Mutations in a minibinder against a Bacillaceae DUF7336 domain-containing protein

The surface covered by this 88-residue helical minibinder is a largely hydrophobic face formed by beta strands and adjoining loops. It belongs to a DUF7336 domain-containing protein from Bacillaceae, of which the sequence shown may be one domain. All structures and binding effects described here, however plausible, are computed rather than measured.

Target sequence: MFYVVLDLGCAECGESSNVLGVFTSEELARQATSEYKEKHRLDEDSDHEFFIYRINEVDKIHHNSYDHLLDS

Starting binder sequence: SNALPSKKEIKEMVNAIPDEHPDKSPRLKRIARNIAIDMLEDAVEAEAGKKGTPMAKLLRNPKAVKEFYIKIYDALLAKLEAEAAAAN

Here is the predicted structure of the unmutated complex.
């Protein structure tokens, strides 16, 4: 099971988007997001939105979900 | 244009991207590509009817969608290779 973490900045056209990584647990994904936010000084007032995409089966996608990772 | 991309447009964009990883497993490349396409299709579905969100703005910009796909694909392919190497 993989978790892909996305950072979508609101730099007018999403041009500041980033893929933080692909993780094997939600806990690792959340920790990586927290470290990324601290490193880049992205506090709760930033225009960045963070999403997690859950991959249940890598060969044929089923029950994948698109969700906000933290408070947004 | 201001339209969200269709499933056909996403696949056409993906098929036009040169293979930058000729030495990597064709199976893992196919899996990474299929997952990245599914992520974009799911994002389009989730953003239908929205205009102001960062994801909706990204999806309406063809250059940004292509760049985002490449980042997702590359991250997935790298992870799949790491997992395959760890299993053997």
């Amino acid at each position: 099971m993989f978790y892909v973490v996305l950072d979508l900045g609101c730099a007018e056209c999403g041009e500041s988007s980033n893929v933080l990584g692909v993780f094997t647990s939600e806990e690792l994904a959340r920790q990586a997001t927290s470290e990324y936010k601290e490193k880049h000084r992205l506090d709760e007032d930033s225009d960045h939105e963070f999403f997690i995409y859950r991959i249940n089966e890598v060969d044929k996608i089923h029950h994948n979900s698109y969700d906000h990772l933290l408070d947004s | 244009s201001n339209a969200l991309p269709s499933k056909k447009e996403i696949k056409e964009m993906v098929n036009a991207i040169p293979d930058e990883h000729p030495d990597k497993s064709p199976r893992l490349k196919r899996i990474a590509r299929n997952i990245a396409i599914d992520m974009l299709e799911d994002a389009v579905e989730a953003e239908a009817g929205k205009k102001g969100t960062p994801m909706a703005k990204l999806l309406r910009n063809p250059k940004a969608v292509k760049e985002f796909y490449i980042k997702i694909y590359d991250a997935l392919l790298a992870k799949l290779e790491a997992e395959a190497a760890a299993a053997n």

Each variant is made from, and compared with, the best design so far, called the parent sequence. Residues belong to the binder unless marked as the target's.

N61->R + K79->A changes a loop asparagine with no stable contact and a helix 4 lysine lying against target F2 and V22. With these mutations, the binder likely ranks above the parent sequence, and both are carried forward. R61 reaches target A11 and E12, while A79 keeps the lysine's partners, although L76 leaves target V22. Arginine may suit the acidic neighborhood, but neither mutation can be credited alone.

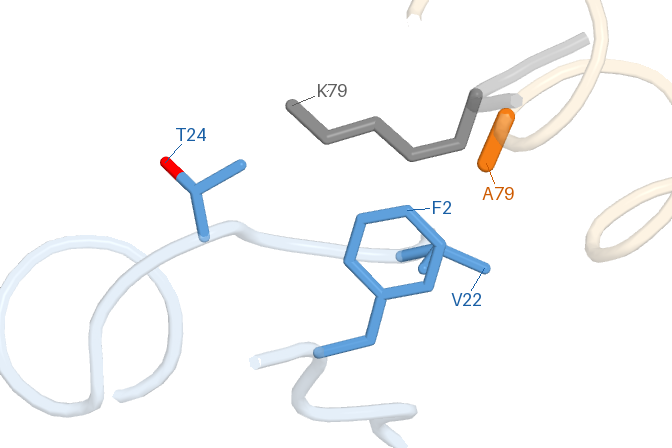
K79->A beside target F2, V22 and T24, with the old side chain gray, the new one orange and target residues blue. Only one of the repeated predictions is pictured each time, with dashes for its possible hydrogen bonds; only those that persist from model to model count as bonds in the text.

R27->I + F68->V replaces an arginine salt-bridged to target D59 and a helix 4 ring resting on target L6, L8 and S17. Given this pair, binding is expected to be greatly diminished. I27 has no lasting contact, and V68 only grazes target S17. Minor repacking along helix 4 apparently cannot replace the charge pair and the ring's cover of the leucines.

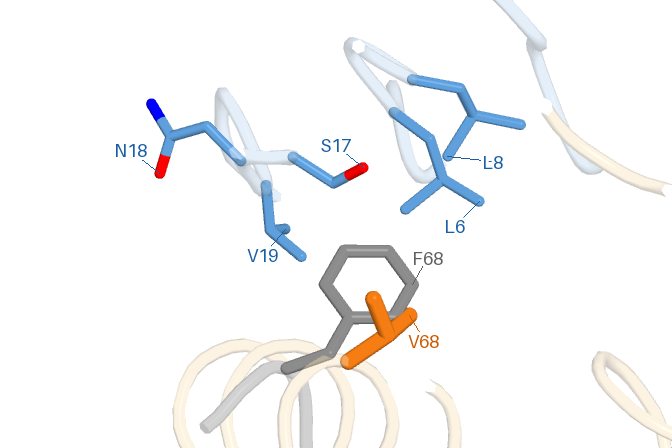
F68->V with target L6, L8, S17, N18 and V19.

R27->I + E83->A removes the same salt bridge to target D59 and shortens a glutamate that contacts target F2. The variant is classed as affinity-reducing in the prediction. I27 again finds no partner, A83 hardly reaches target F2, and A79 loses that ring too. Both variants containing I27 fare worse, which suggests that the salt bridge helps, though neither isolates it.

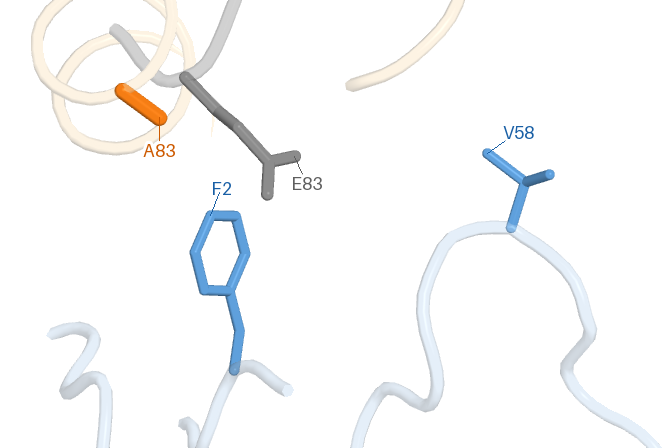
E83->A with target F2 and V58.

M39->F + I72->S alters a helix 2 methionine nestled against target V4, L6 and Y53, and a helix 4 isoleucine touching target V19. With these introduced, predicted affinity falls sharply. The binder cannot be placed reliably on the target, so its new contacts are unknown. A rigid ring may fit poorly where methionine can bend, and serine gives up hydrophobic surface.

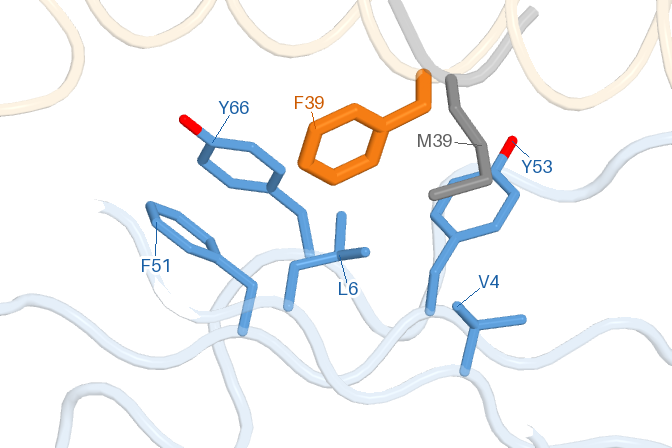
M39->F with target V4, L6, F51, Y53 and Y66.

A43->I + A79->L enlarges two alanines, the first against target Y66 and the second against target F2 and V22. The resulting binder likely ranks below the parent sequence. Both positions keep their partners, and helix 4 gains contact with target V19 and V22, but D38, D42 and M55 lose target I61, Y66 and F51, respectively. The added bulk may favor one side of the interface at the other's expense.

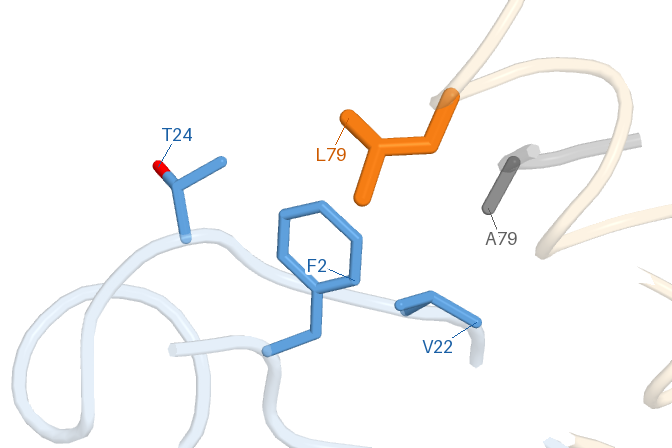
A79->L with target F2, V22 and T24.

E47->Q + P54->N changes a helix 2 glutamate with no persistent contact and a helix 3 proline lying on target L8 and E49. Binding is expected to improve, and both mutations join the parent sequence. Q47 remains unengaged, whereas N54 hydrogen-bonds to the backbone of target L8 and D47, contacts target G9 and C10, and bonds through its own backbone to target E49. Asparagine supplies donors that proline lacks, which probably explains the gain, although a contribution from Q47 is not excluded.

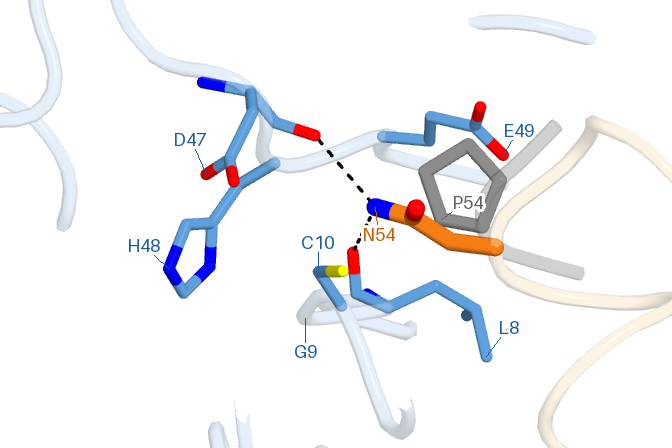
P54->N with target L8, G9, C10, D47, H48 and E49.

D23->G + A46->M affects a loop residue and a helix 2 residue, neither in regular contact with the target. The computed classification is affinity-neutral, and the parent sequence is retained. G23 stays unengaged, while M46 reaches target F51 and Y66. Added hydrophobic contact thus need not improve a design.

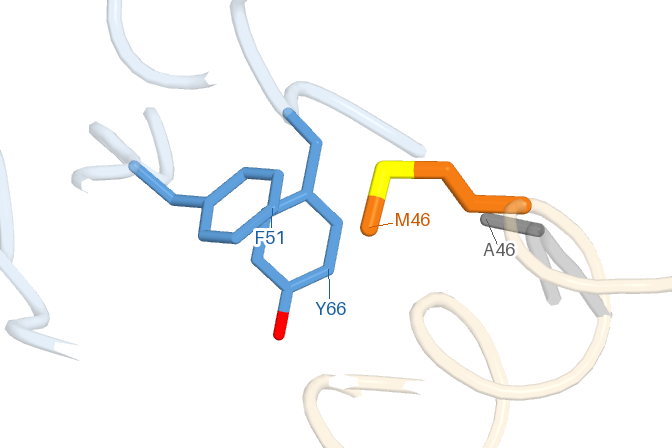
A46->M with target F51 and Y66.

A46->M + I72->M pairs the same change at the unengaged alanine with replacement of the isoleucine on target V19. Modelled affinity holds about steady, and neither mutation is kept. M46 again meets target F51 and Y66, and M72 spans target L6 and V19. Both sites appear to tolerate methionine, but the contacts do not explain why the extra packing brings no benefit.

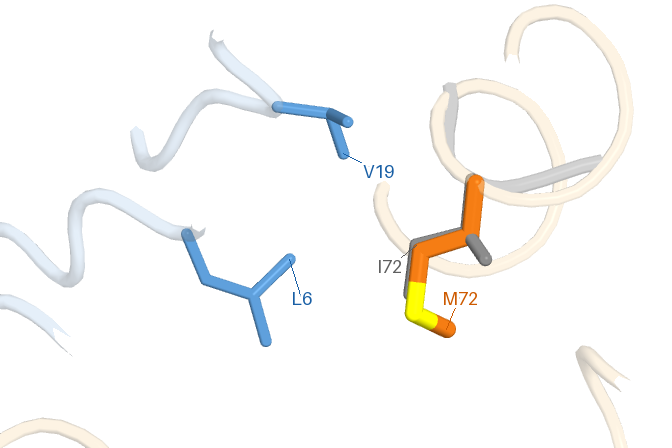
I72->M with target L6 and V19.

D38->Q + Y73->V changes a helix 2 aspartate that brushes target Y53 and I61, and a helix 4 tyrosine without a stable target partner. This binder likely ranks alongside the parent sequence, which stays in place. Q38 settles against target I61, and V73 remains off the interface. Neither original side chain seems essential.

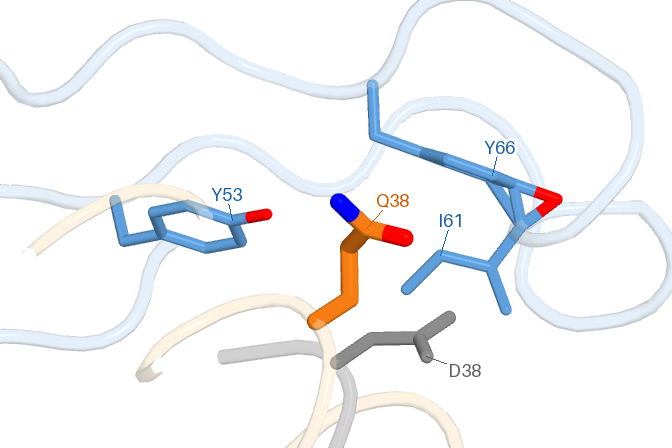
D38->Q with target Y53, I61 and Y66.

T53->S + N54->P trims a loop threonine that skims target E49 and reverts the asparagine bonded to target L8, D47 and E49. Given these changes, diminished binding is expected. S53 behaves much like threonine, but P54 loses the hydrogen bonds while still touching target L8 and E49, and L58 slips off target L8. This supports the inference that the asparagine's bonds matter.

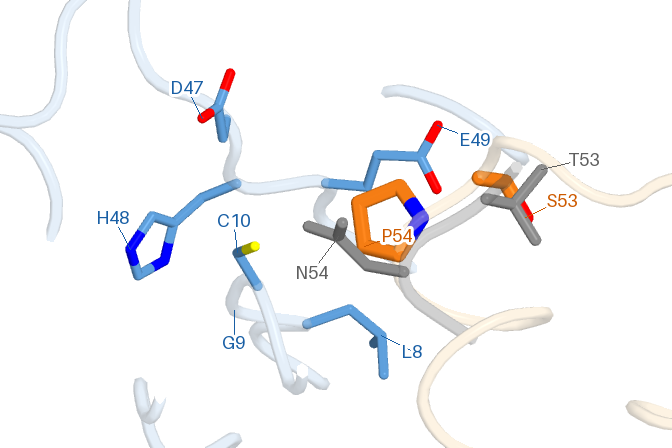
T53->S + N54->P with target L8, G9, C10, D47, H48 and E49.

N54->R + K57->W replaces that hydrogen-bonding asparagine and a helix 3 lysine salt-bridged to target E12. The prediction classes the pair as strongly affinity-reducing. R54 keeps the bond to the backbone of target D47 but not those to target L8 and E49, and W57 makes no sustained contact. L58 and R61 also lose target L8 and A11, respectively. These target loops seem to reward matched polar groups over bulk.

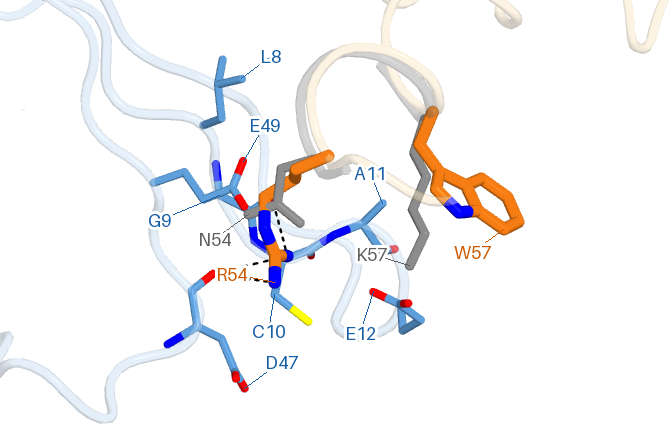
N54->R + K57->W with target L8 through E12, D47 and E49.

F68->Q + E83->Y changes the ring now covering target L6, L8, S17 and N18, and the glutamate on target F2. With both introduced, predicted affinity falls. Q68 touches its patch only lightly. Y83 stays on target F2, but A79 and L80 lose it. As with valine at position 68, poorer cover of the target leucines is a plausible cause, though the changes around target F2 may share the blame.

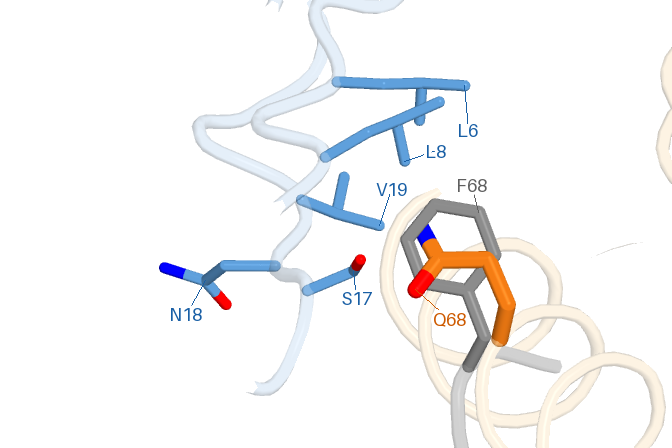
F68->Q with target L6, L8, S17, N18 and V19.

M39->Y + A75->I replaces the methionine on target V4, L6 and Y53, whose backbone bonds to target Y66, and an alanine just reaching target V19 and V22. The binder likely ranks far below the parent sequence. Y39 keeps the backbone bond and lies against target L6, Y53 and Y66 but misses target V4, while I75 contacts target V19, G21 and V22. An aromatic ring may again be the wrong shape at position 39, or I75 may crowd the strand.

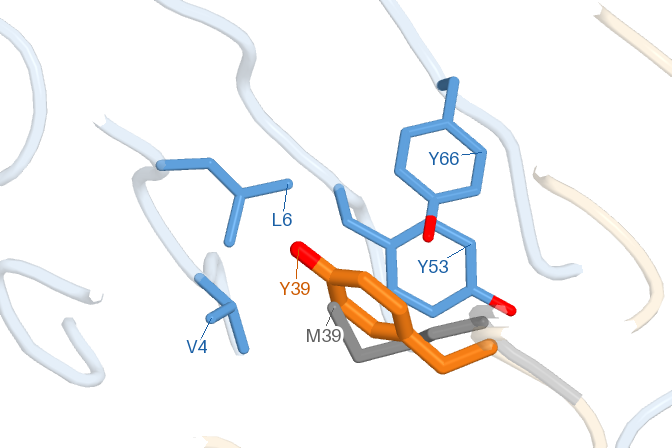
M39->Y with target V4, L6, Y53 and Y66.

D38->P + T53->F alters two marginal contacts, the aspartate near target Y53 and I61 and the threonine near target E49. Binding is expected to be much weaker. The binder shifts on the target, and F53 has no steady partner. The backbone of P38 takes over the bond to target Y66 from M39, while D42 and A43 lose that tyrosine. Since glutamine is tolerated at position 38, distortion of helix 2 by proline is a likely contributor.

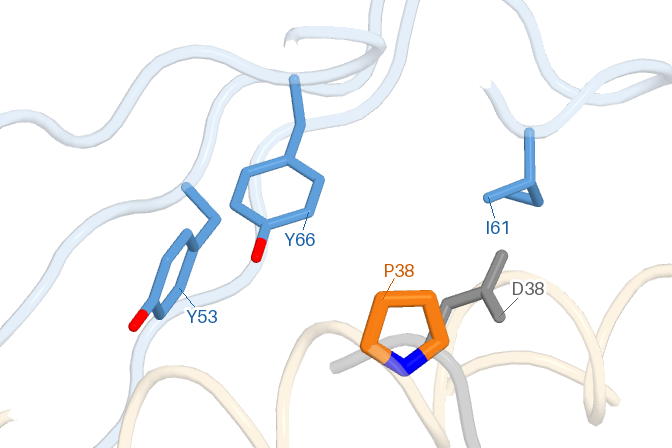
D38->P with target Y53, I61 and Y66.

A43->W + I72->A enlarges the alanine against target Y66 and shrinks the isoleucine on target V19. The variant is computed to be strongly affinity-reducing. W43 lies on target L6 and Y53 instead, and A72 scarcely reaches target V19. The backbone bonds from M39 to target Y66 and from N54 to target E49 disappear. Together with the isoleucine variant, this suggests little room at position 43, although lost packing at 72 may also count.

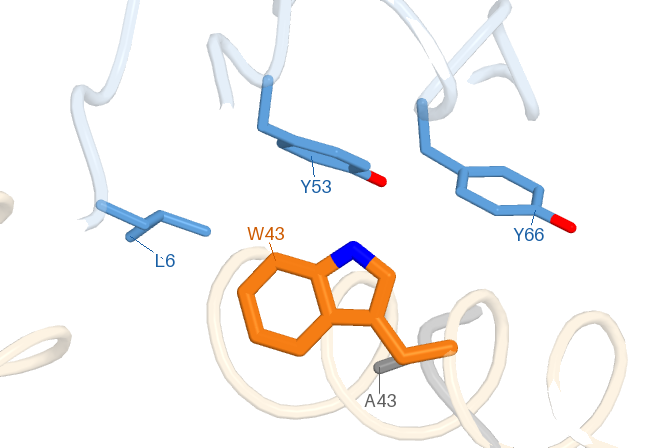
A43->W with target L6, Y53 and Y66.

N34->D + L58->Y changes an unengaged helix 2 asparagine and a helix 3 leucine resting on target L8. With this pair, modelled affinity drops steeply. D34 remains unengaged. Y58 leaves target L8 for target G9, A11 and S17 and hydrogen-bonds to the backbone of target E15, while I72 loses target V19. The new contacts may not repay the lost hydrophobic packing, and the added negative charge could be unwelcome on this acidic target.

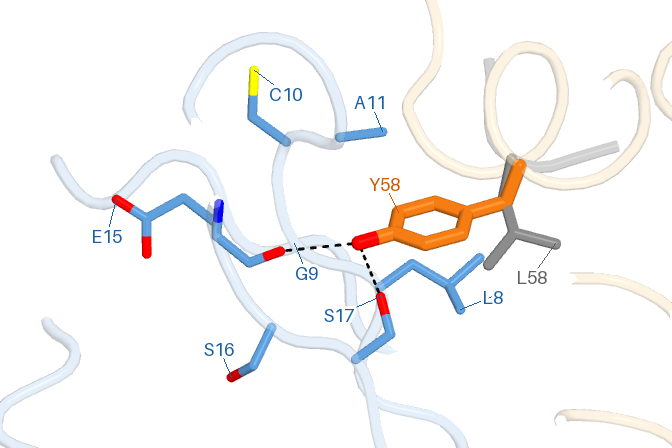
L58->Y with target L8, G9, C10, A11, E15, S16 and S17.

M39->G + R61->V removes the side chain lying on target V4, L6 and Y53 and replaces the arginine on target A11 and E12. The binder likely ranks far below the parent sequence. G39 retains only a faint touch on target Y53, V61 has no stable contact, and L58 loses target L8. An unfilled hydrophobic patch, a helix loosened by glycine and the lost loop contact could all contribute.

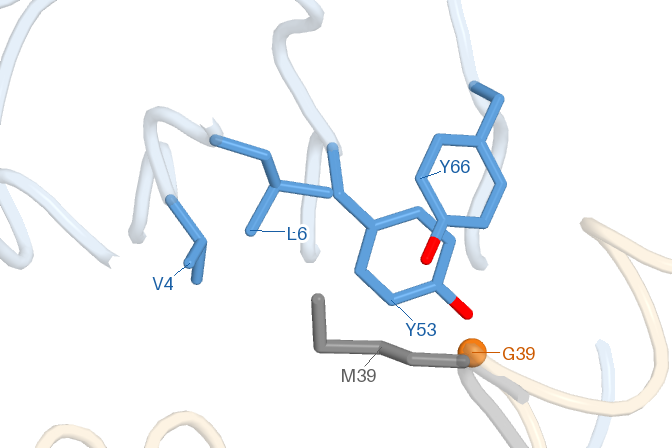
M39->G with target V4, L6, Y53 and Y66.

The best design overall carries E47->Q + P54->N + N61->R + K79->A. It is predicted to bind far better than the starting design, and its interface is modelled with confidence.

Final binder sequence: SNALPSKKEIKEMVNAIPDEHPDKSPRLKRIARNIAIDMLEDAVEAQAGKKGTNMAKLLRRPKAVKEFYIKIYDALLAALEAEAAAAN

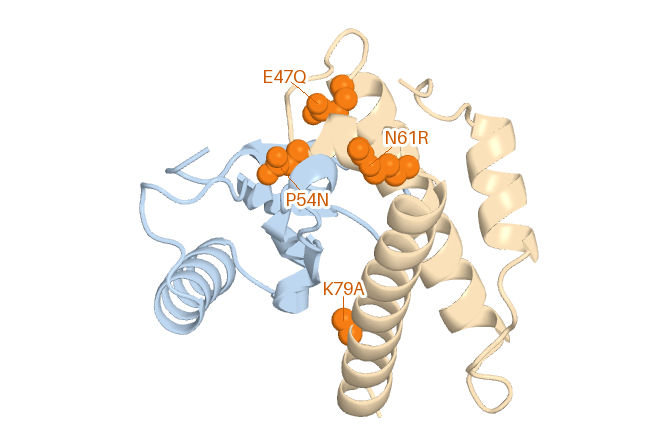
The final complex, with the target pale blue, the binder pale orange and side chains that differ from the start as orange spheres.

On the target's strands, the predictions favor closely fitted hydrophobic side chains: flexible M39 on target V4, L6 and Y53, aromatic F68 over target L6 and L8, M55 and L58 on target L8, and isoleucine or methionine at 72 on target V19. Small residues appear preferable at 43, against target Y66, and at 79, which shares target F2 with L80 and E83. I31 and I35 on target V58, and the hydrogen bonds from D42 to target Y53 and from K71 to the backbone of target S17, complete this face, although no variant tests them.

Around the target's loops, the predictions favor polar partners: N54 for hydrogen bonds to the target backbone, K57 and R61 near target E12, and probably R27 near target D59. They disfavor variants with an aromatic residue or glycine at 39, a smaller or polar residue at 68, added bulk at 43 or 58, proline at 38 or 54, arginine at 54, or lost salt bridges, and they show no gain from extra packing at 46. Because the mutations come in pairs, each single-position preference remains an inference.